Designing an antibody Fv against dodecin

The target is dodecin from Halobacteria, a member of a family of small flavin-binding proteins. The site considered here spans several beta strands, the end of a helix and adjoining loops, with a mixture of hydrophobic and charged side chains.

Target sequence: MGETIKVIELVGTSTDSWEDAAQNALNDADELLENLSGIEIESQTADIEDGQIERYKTTVHVAFALQDR

Starting Fv: VH: QVQLPESGPRLVKPSETLSLTCSVSGEPMSGGVIQWTWIRQHPGKGLEWIGNIFVNGITNYSPSLKTRLTISIDTSKNQFYLRLNSATAADTAVYYCARDGGENDDGTIIYDGMGVWGQGTTVTVSS VL: DIVMTQSPLSLPVTPGEPASISCRSSQSLVNFAGNSDLDWYLQKPGQSPQLLIYLSSIRFSGVPDRFSGSGSGTYFTLKISRVEAEDVGVYYCMQDLRTPYTFGQGTKVEIK

In silico complex, binder last:
Amino acid sequence: MGETIKVIELVGTSTDSWEDAAQNALNDADELLENLSGIEIESQTADIEDGQIERYKTTVHVAFALQDR
Amino acid sequence: QVQLPESGPRLVKPSETLSLTCSVSGEPMSGGVIQWTWIRQHPGKGLEWIGNIFVNGITNYSPSLKTRLTISIDTSKNQFYLRLNSATAADTAVYYCARDGGENDDGTIIYDGMGVWGQGTTVTVSS
Amino acid sequence: DIVMTQSPLSLPVTPGEPASISCRSSQSLVNFAGNSDLDWYLQKPGQSPQLLIYLSSIRFSGVPDRFSGSGSGTYFTLKISRVEAEDVGVYYCMQDLRTPYTFGQGTKVEIK
């Protein structure tokens, strides 16, 4: 049987980097992922305060299998 | 079984804040990929997605409402909330909460889409 | 924003006959895993919407098999093989590929 793949859009945040922001989004999804199929980066933005990056934001699409056999 | 009753004032005066609560019963709000969602329907019109929230507090808002809209969540109360500031008559609608995504009884993700909806609450913005 | 356009907007039907509703998106709804992020909902008179179909073709639990969804990319079809009286209401397609998620205008199905 083929797998049915769901993709969801998540936004992760971090004070350290866009990569860490993406990982934080995946950590929130990790409890439900049985078969991670992939991730796609949709955007990277940041909140600016006093000329400094205050918070990194990474929007991701996360793919995982819908499971129930 | 999961139920999503909406509650809050049914009459809101113009310029005041529209505030609603969705109370989740039947299971805890714990899935990280579940999108706790607000939908509205103006009188005689179709459905409009307003926004959603994940349990980590990350939100997505409809651009048309973003400047006035706050969606928040309190997992200890098993509730999520809608606040829409500076209400106008154009905000008169039936408001639904919904659960986007779901899992079977062993925690496996089994569907996409809004499989559970509240019964809806009518909010009228009028002087 | 992805615009969803349904046709027809009004669909009078005779019980026992087939019905077909189309939905077109302004952009491809194919996600990076190759599935189409298109859902179908039914709102029966006086009720909340209910999910019928997700990922363009998968029936939600408890939905009768007379309902089927098909299509990919930008054009999608919901079919009812034999309409029953309980199937009246407004049908909506919805994309959930990119926020803001958007619905079609609705197709009102009623017994003629």

All structures here are modeled, and the effects on binding are computed estimates that no experiment has tested. HC and LC mark the binder's heavy and light chains, and residues without a chain label belong to the target. Numbering is sequential along each chain and follows no antibody scheme. Each design is made from the running best and compared with it. At first this is the starting Fv, which has no reliable placement on dodecin.

1. The first design is HC N104K + LC A33M, in CDR-H3 and CDR-L1. Neither old residue has contacts that can be assigned. Predicted binding is about the same, and the starting Fv stays. Adding a positive charge and a longer hydrophobic side chain leaves the placement unresolved.

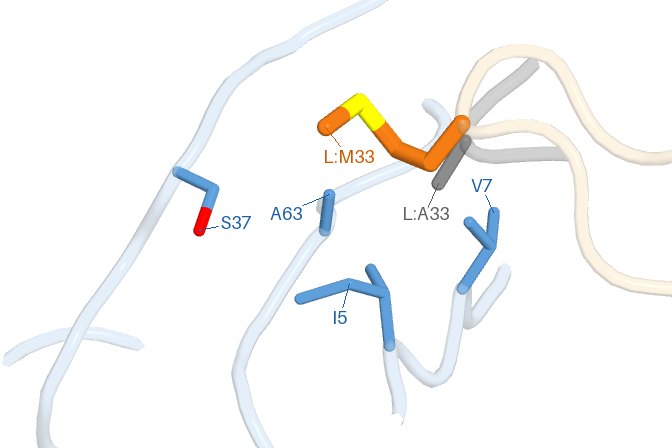
LC A33M near target Ile5, Val7 and Ala63, with the old side chain in gray, the new one in orange and target residues in blue. Throughout, dashed lines are the polar contacts of just the one model drawn; a bond that most other predictions lack is treated as absent in the text.

2. HC G32Y + HC F54D puts a ring into CDR-H1 and trades one in CDR-H2 for an acid, again with the old contacts unknown. This is a poorer predicted binder and is dropped. With no dependable pose for either design, contacts cannot explain the loss.

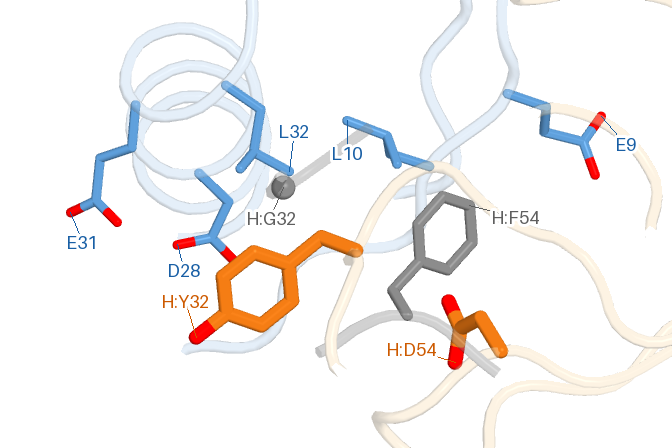
HC G32Y + HC F54D with target Glu9, Leu10, Asp28, Glu31 and Leu32.

3. HC V33S replaces a branched, hydrophobic CDR-H1 residue, whose contacts are undefined, with a small polar one. The result is a better predicted binder and becomes the running best. The Fv now has a defined pose, with HC Ser33 grazing target Leu32 and Leu33. Such light contact explains little, though a smaller side chain may help the loop settle against the end of the helix.

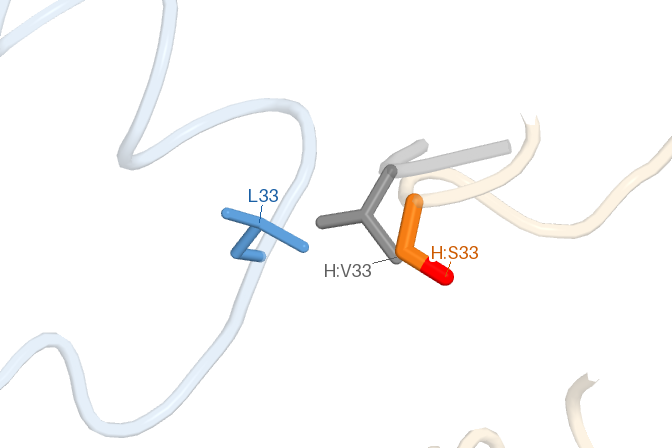
HC V33S beside target Leu33, with the two binders superimposed.

4. LC D96N removes the charge from a CDR-L3 aspartate that forms a salt bridge with target Lys6. The design is neither a better nor a poorer predicted binder, so the aspartate stays. The asparagine hydrogen-bonds to Lys6, which suggests that a neutral polar partner of similar size can serve here.

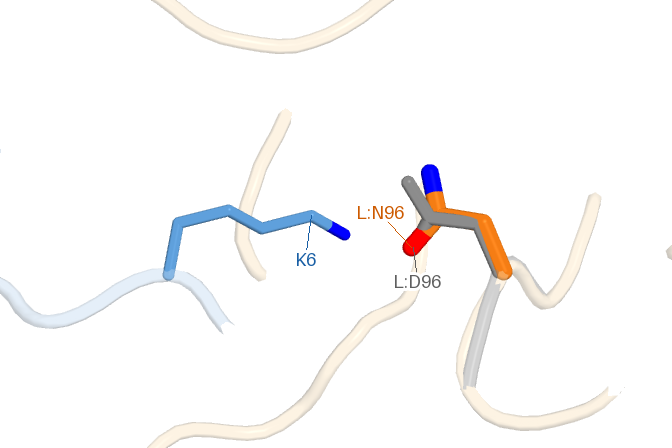
LC D96N beside target Lys6.

5. HC N56V alters a CDR-H2 asparagine that rests against target Leu32. The swap gives a poorer predicted binder and is set aside. The pose becomes uncertain. Although valine might seem suited to a leucine neighbor, this helix also carries Asp28 and Glu31, so a polar residue may fit better. Asparagine may also support the loop's turn.

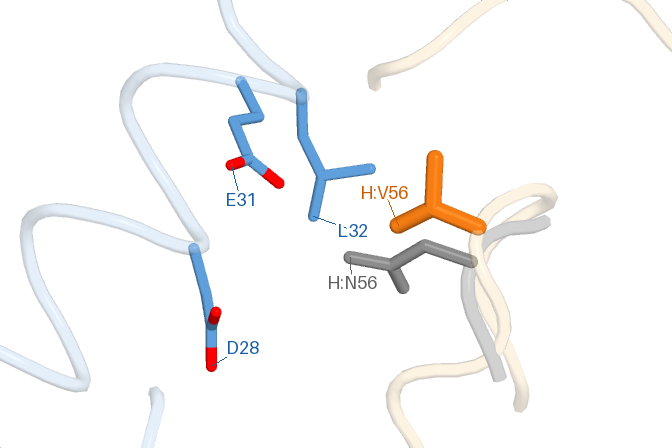
HC N56V with target Asp28, Glu31 and Leu32.

6. HC G32A + LC L55F enlarges two residues. HC Gly32 skims target Leu32 and Leu33, while LC Leu55 in CDR-L2 lies against Thr4. A poorer predicted binder results, and neither swap is kept. The Fv can no longer be placed reliably. Crowding at either position is possible, but the effects cannot be separated.

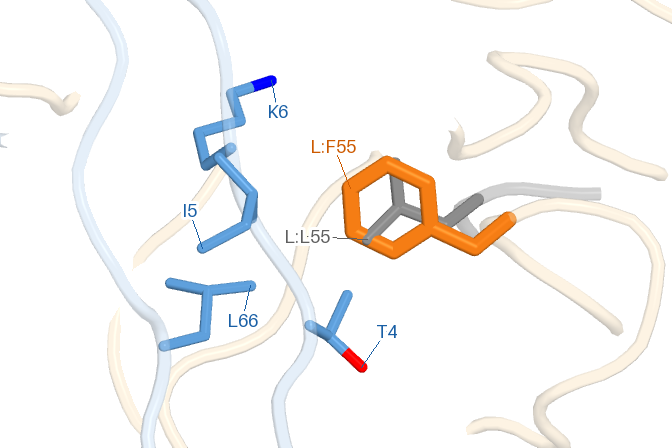
LC L55F with target Thr4, Ile5, Lys6 and Leu66.

7. Next comes HC N56R + LC F32Y. HC Asn56 contacts target Leu32, and LC Phe32 in CDR-L1 covers a patch of sheet formed by Val7, Gly38 to Glu40 and His61 to Ala63. The design is a much poorer predicted binder and is discarded. No clear pose remains. The long arginine may not fit, or the added hydroxyl may be costly to bury against the sheet.

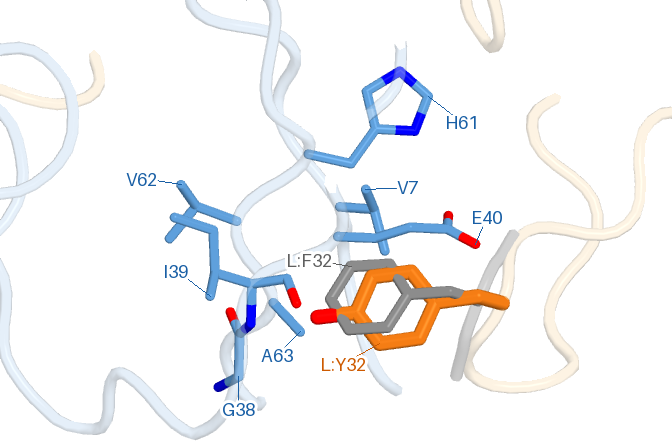
LC F32Y with target Val7, Gly38 to Glu40 and His61 to Ala63.

8. HC G32R + LC F32P replaces the glycine at the edge of target Leu32 and Leu33, along with the same sheet-covering phenylalanine. The running best stands, as this is a far poorer predicted binder. Its placement is unresolved. Proline removes the aromatic surface and constrains the backbone, a plausible cause, although the arginine may contribute.

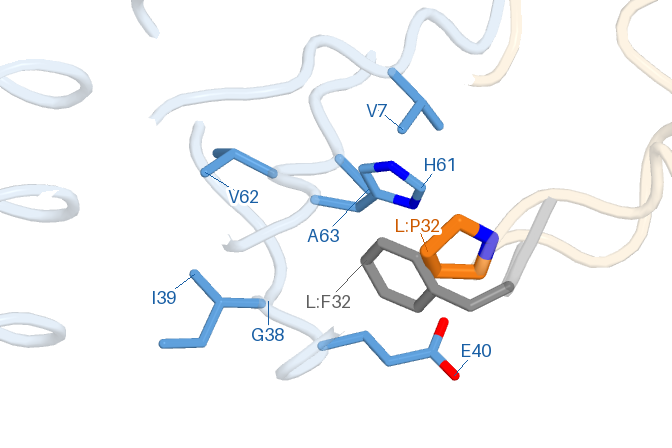
LC F32P with target Val7, Ile39, Glu40, His61 and Ala63.

9. HC V55F + HC I109P changes CDR-H2 and CDR-H3. HC Val55 only just reaches target Leu32, while HC Ile109 lies against Phe64 and Leu66 and shares a backbone hydrogen bond with Gln67. The pair makes a better predicted binder and is carried forward. HC Phe55 now sits against Leu32, and HC Pro109 gives up Leu66 but retains the other interactions. HC Ser33 gains contact with Phe64, while LC Ile58 leaves Thr4. Fuller coverage of Leu32, a stiffer CDR-H3 or both could account for the gain.

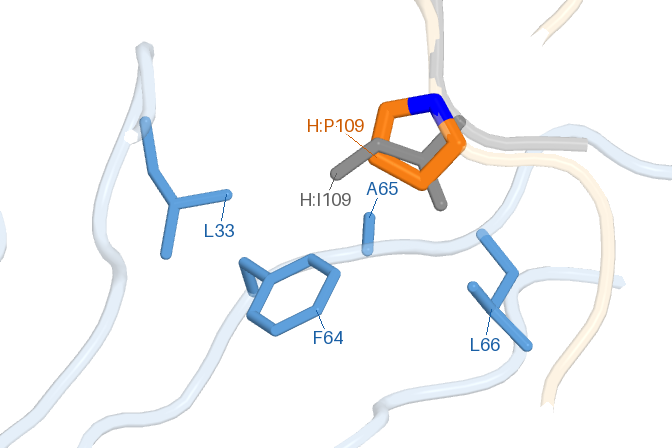
HC I109P with target Leu33, Phe64, Ala65 and Leu66.

10. This design is HC S33V + HC N104D + HC P109I + LC R98K. HC Ser33 and HC Pro109 touch target Phe64, HC Asn104 and the proline's backbone hydrogen-bond to Gln67, and LC Arg98 in CDR-L3 forms a salt bridge with Glu42. It is a much poorer predicted binder and is not kept. HC Asp104 and HC Ile109 make no lasting target contact. HC Val33 touches Leu33 and Phe64, and LC Lys98 keeps the bridge and meets His61 as LC Leu97 leaves it. The release of CDR-H3 from Phe64 and Gln67 seems the likeliest cause.

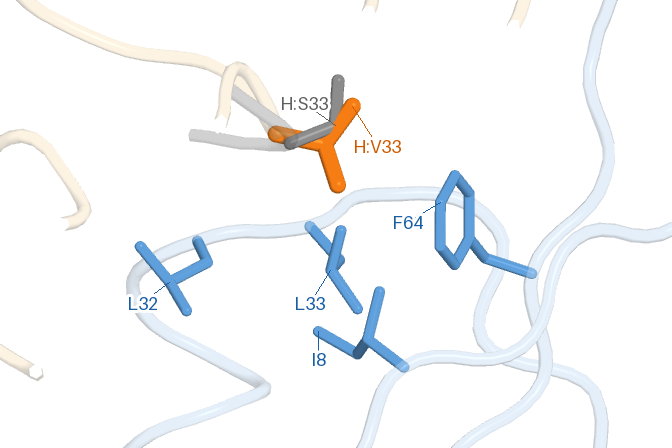
HC S33V with target Ile8, Leu32, Leu33 and Phe64.

11. HC G32A + HC D112G swaps the glycine bordering target Leu32 and Leu33 and a CDR-H3 aspartate that lies against Lys6 in a salt bridge. The outcome is a far poorer predicted binder, and the running best holds. The pose is no longer dependable. Losing the charge pair and loosening the loop could explain this, but HC G32A, also present in design 6, may share the blame.

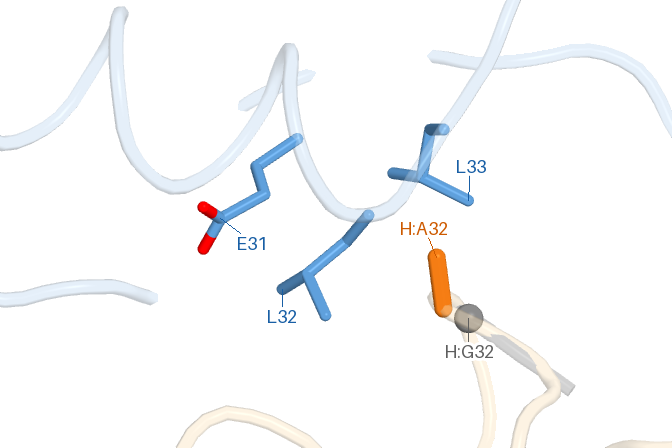
HC G32A with target Glu31, Leu32 and Leu33, with the two binders superimposed.

12. HC G32K + HC Y111E + LC N31T + LC D37N mostly concerns light contacts. HC Gly32 brushes target Leu32 and Leu33, and HC Tyr111 in CDR-H3 grazes Leu66. In CDR-L1, LC Asn31 rests on Val7, and LC Asp37 just reaches Lys6 and Val7. This better predicted binder becomes the running best. HC Lys32 lies against Leu32 and LC Asn37 hydrogen-bonds to the Val7 backbone, while the other two positions keep their contacts. Leu32 also gains a backbone bond with HC Ser33 and contact with HC Ile58, and HC Thr108 bonds to Glu34. In exchange, HC Ser33 leaves Phe64, HC Phe54 leaves Ile8 and HC Asn56 leaves Leu32. The new backbone bonds may drive the gain, but no swap can be credited alone.

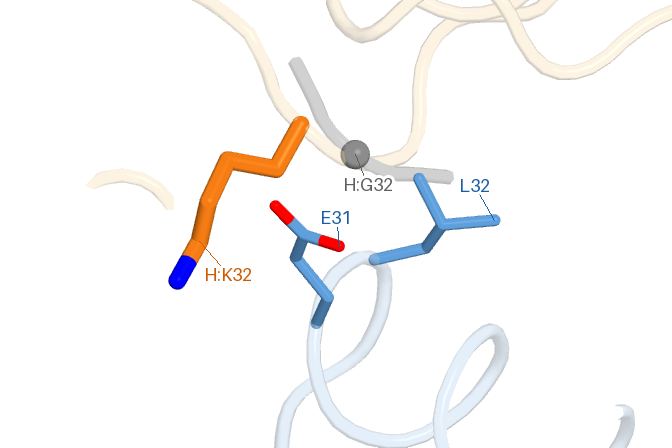
HC G32K beside target Glu31 and Leu32.

13. The swaps are HC F55Y + HC G107S + LC F32Y + LC D96E. Beforehand, HC Phe55 contacts target Leu32, HC Gly107 in CDR-H3 skims Glu34, LC Phe32 covers the sheet and LC Asp96 pairs with Lys6. The design is a poorer predicted binder and is dropped. HC Tyr55 adds a hydrogen bond to the backbone of Glu31, LC Tyr32 bonds to that of Gly38 and Ile39, and LC Glu96 keeps the salt bridge. CDR-H1 gains contacts at Leu33 and Glu34, but CDR-H3 loses bonds to Glu34 and Gln67, and HC Ile58 leaves Leu32. The new bonds may not repay these losses and the cost of stripping water from the hydroxyls.

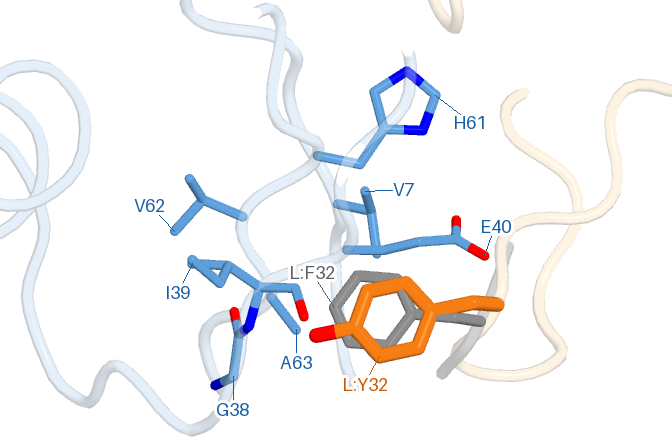
LC F32Y with target Val7, Gly38, Ile39, His61 and Ala63.

14. LC N35S + LC T99L changes a CDR-L1 asparagine hydrogen-bonded to the backbone of target Ile5 and a CDR-L3 threonine hydrogen-bonded to Glu9. Together they give a better predicted binder, and both are kept. LC Ser35 preserves the Ile5 bond, while LC Leu99 keeps a backbone bond to Glu9 and replaces the side-chain bond with packing. Bonds from HC Thr108 to Glu34 and LC Leu97 to His61 disappear. The added packing may help, but the contacts do not clearly explain the gain.

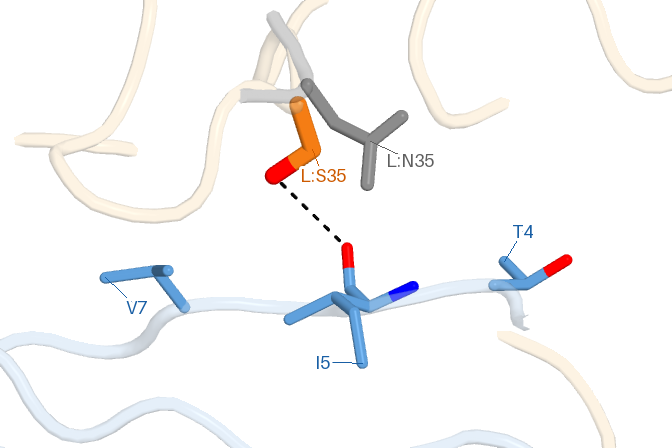
LC N35S with target Thr4, Ile5 and Val7.

15. In HC P109G + LC N37R + LC Y54R + LC L55I, the old proline holds target Phe64 and Gln67, and LC Asn37 bonds to the Val7 backbone. Framework residue LC Tyr54 grazes Leu66, as does LC Leu55, which also skims Thr4 to Lys6. A much poorer predicted binder emerges and is set aside. HC Gly109 only brushes Leu66, LC Ile55 only brushes Thr4 and LC Arg54 has no stable contact. LC Arg37 presses its positive charge against Lys6, and bonds to Ile5 and Gln67 are lost. Repulsion and a more flexible CDR-H3 probably outweigh the packing gained by CDR-H1 and CDR-H2.

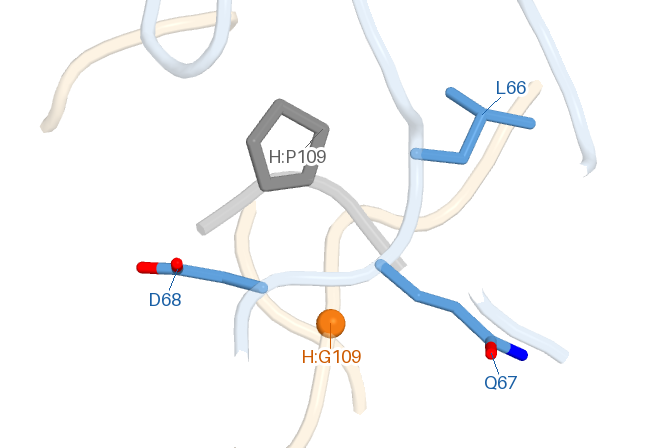
HC P109G with target Leu66, Gln67 and Asp68, with the two binders superimposed.

16. LC T31F + LC F32Y + LC S35D + LC D96A involves, in order, residues that touch target Val7, cover the sheet, bond to Ile5 and pair with Lys6. This is a far poorer predicted binder, so none is carried forward. LC Phe31 takes over part of the sheet patch, while LC Tyr32 loses regular contact. LC Asp35 keeps its bond, but LC Ala96 cannot form the salt bridge, and the bonds to the Val7 and Leu32 backbones disappear. Competition between adjacent rings and the loss of a partner for Lys6 are both plausible causes.

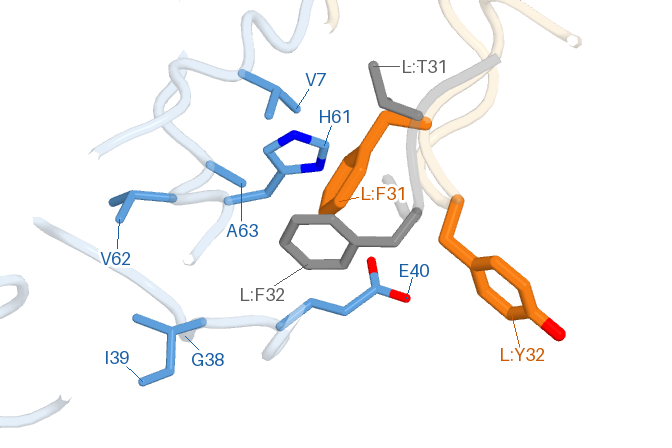
LC T31F + LC F32Y with target Val7, Glu40, His61 and Ala63.

17. HC P28S + LC R98K replaces a CDR-H1 proline with no persistent target contact and the arginine that bridges to Glu42 and leans on His61. It is a comparable predicted binder, leaving the running best unchanged. HC Ser28 stays out of the interface, and LC Lys98 retains His61 but loses the salt bridge. That bridge therefore appears to contribute little.

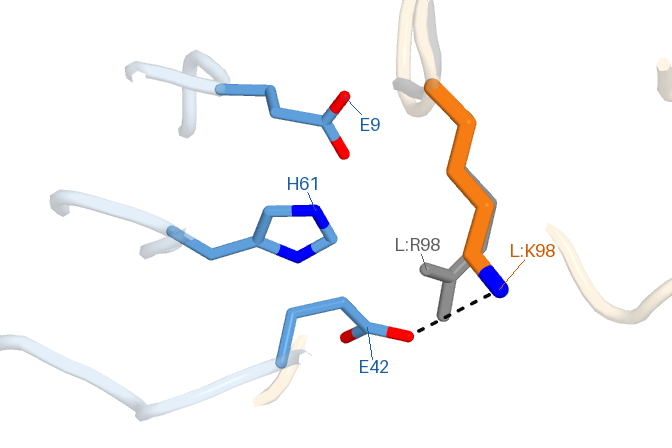
LC R98K with target Glu9, Glu42 and His61.

18. HC K32D + LC T31I reverses the charge of the lysine on target Leu32 and enlarges the threonine on Val7. The design is a much poorer predicted binder and is discarded. HC Asp32 sits against the similarly charged Glu34, and LC Ile31 spreads over Ile5 to Val7. CDR-H2 contacts shift, and HC Asn104 and HC Thr108 let go of Gln67. Repulsion is a likely cause, though the isoleucine may also displace the Fv.

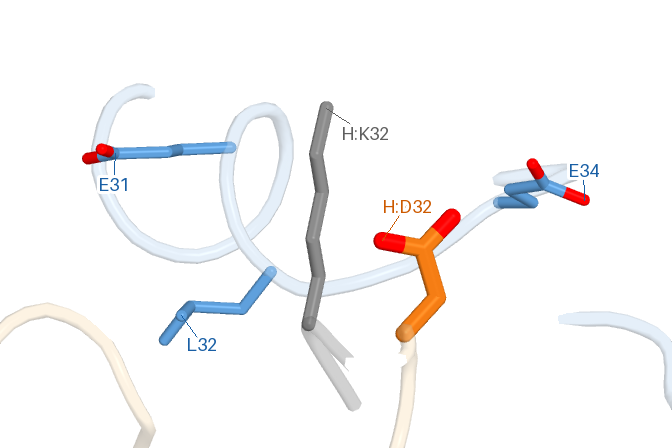
HC K32D with target Glu31, Leu32 and Glu34.

Design 14 is the best overall, a far better predicted binder than the starting Fv, with a confidently modeled interface. It carries HC G32K + V33S + V55F + I109P + Y111E and LC N31T + N35S + D37N + T99L.

Final Fv: VH: QVQLPESGPRLVKPSETLSLTCSVSGEPMSGKSIQWTWIRQHPGKGLEWIGNIFFNGITNYSPSLKTRLTISIDTSKNQFYLRLNSATAADTAVYYCARDGGENDDGTPIEDGMGVWGQGTTVTVSS VL: DIVMTQSPLSLPVTPGEPASISCRSSQSLVTFAGSSNLDWYLQKPGQSPQLLIYLSSIRFSGVPDRFSGSGSGTYFTLKISRVEAEDVGVYYCMQDLRLPYTFGQGTKVEIK

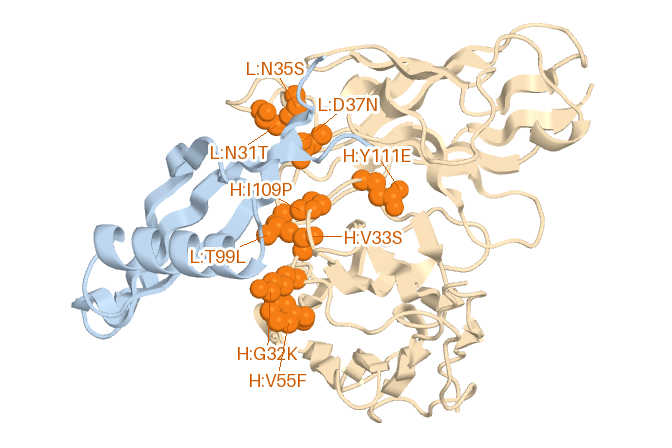
The final complex, with dodecin in pale blue, the Fv in pale orange and side chains that differ from the start as orange spheres.

On the heavy chain, the predictions favor surrounding target Leu32 with hydrophobic side chains, here HC Phe54, HC Phe55 and HC Ile58, joined by the long HC Lys32. Single swaps support serine over valine at HC 33 and asparagine over valine at HC 56, which finally hydrogen-bonds to Glu31. In CDR-H3, the favored arrangement has a rigid HC Pro109 on Phe64, a neutral HC Asn104 bonding to Gln67 and an acidic HC Asp112 at Lys6.

On the light chain, they favor a plain aromatic ring at LC 32 over the sheet around Val7 and Ala63, with a small neighbor at LC 31. Neutral polar residues at LC 35 and LC 37 bond to the Ile5 and Val7 backbone. LC 96 accepts aspartate or asparagine opposite Lys6, LC 98 accepts arginine or lysine on His61, and LC Leu99 lies against Glu9.

The predictions argue against positive charge beside Lys6, negative charge beside Glu34, glycine at HC 109 or HC 112, and tyrosine or proline at LC 32. These cautions come from combined swaps, so each is an inference.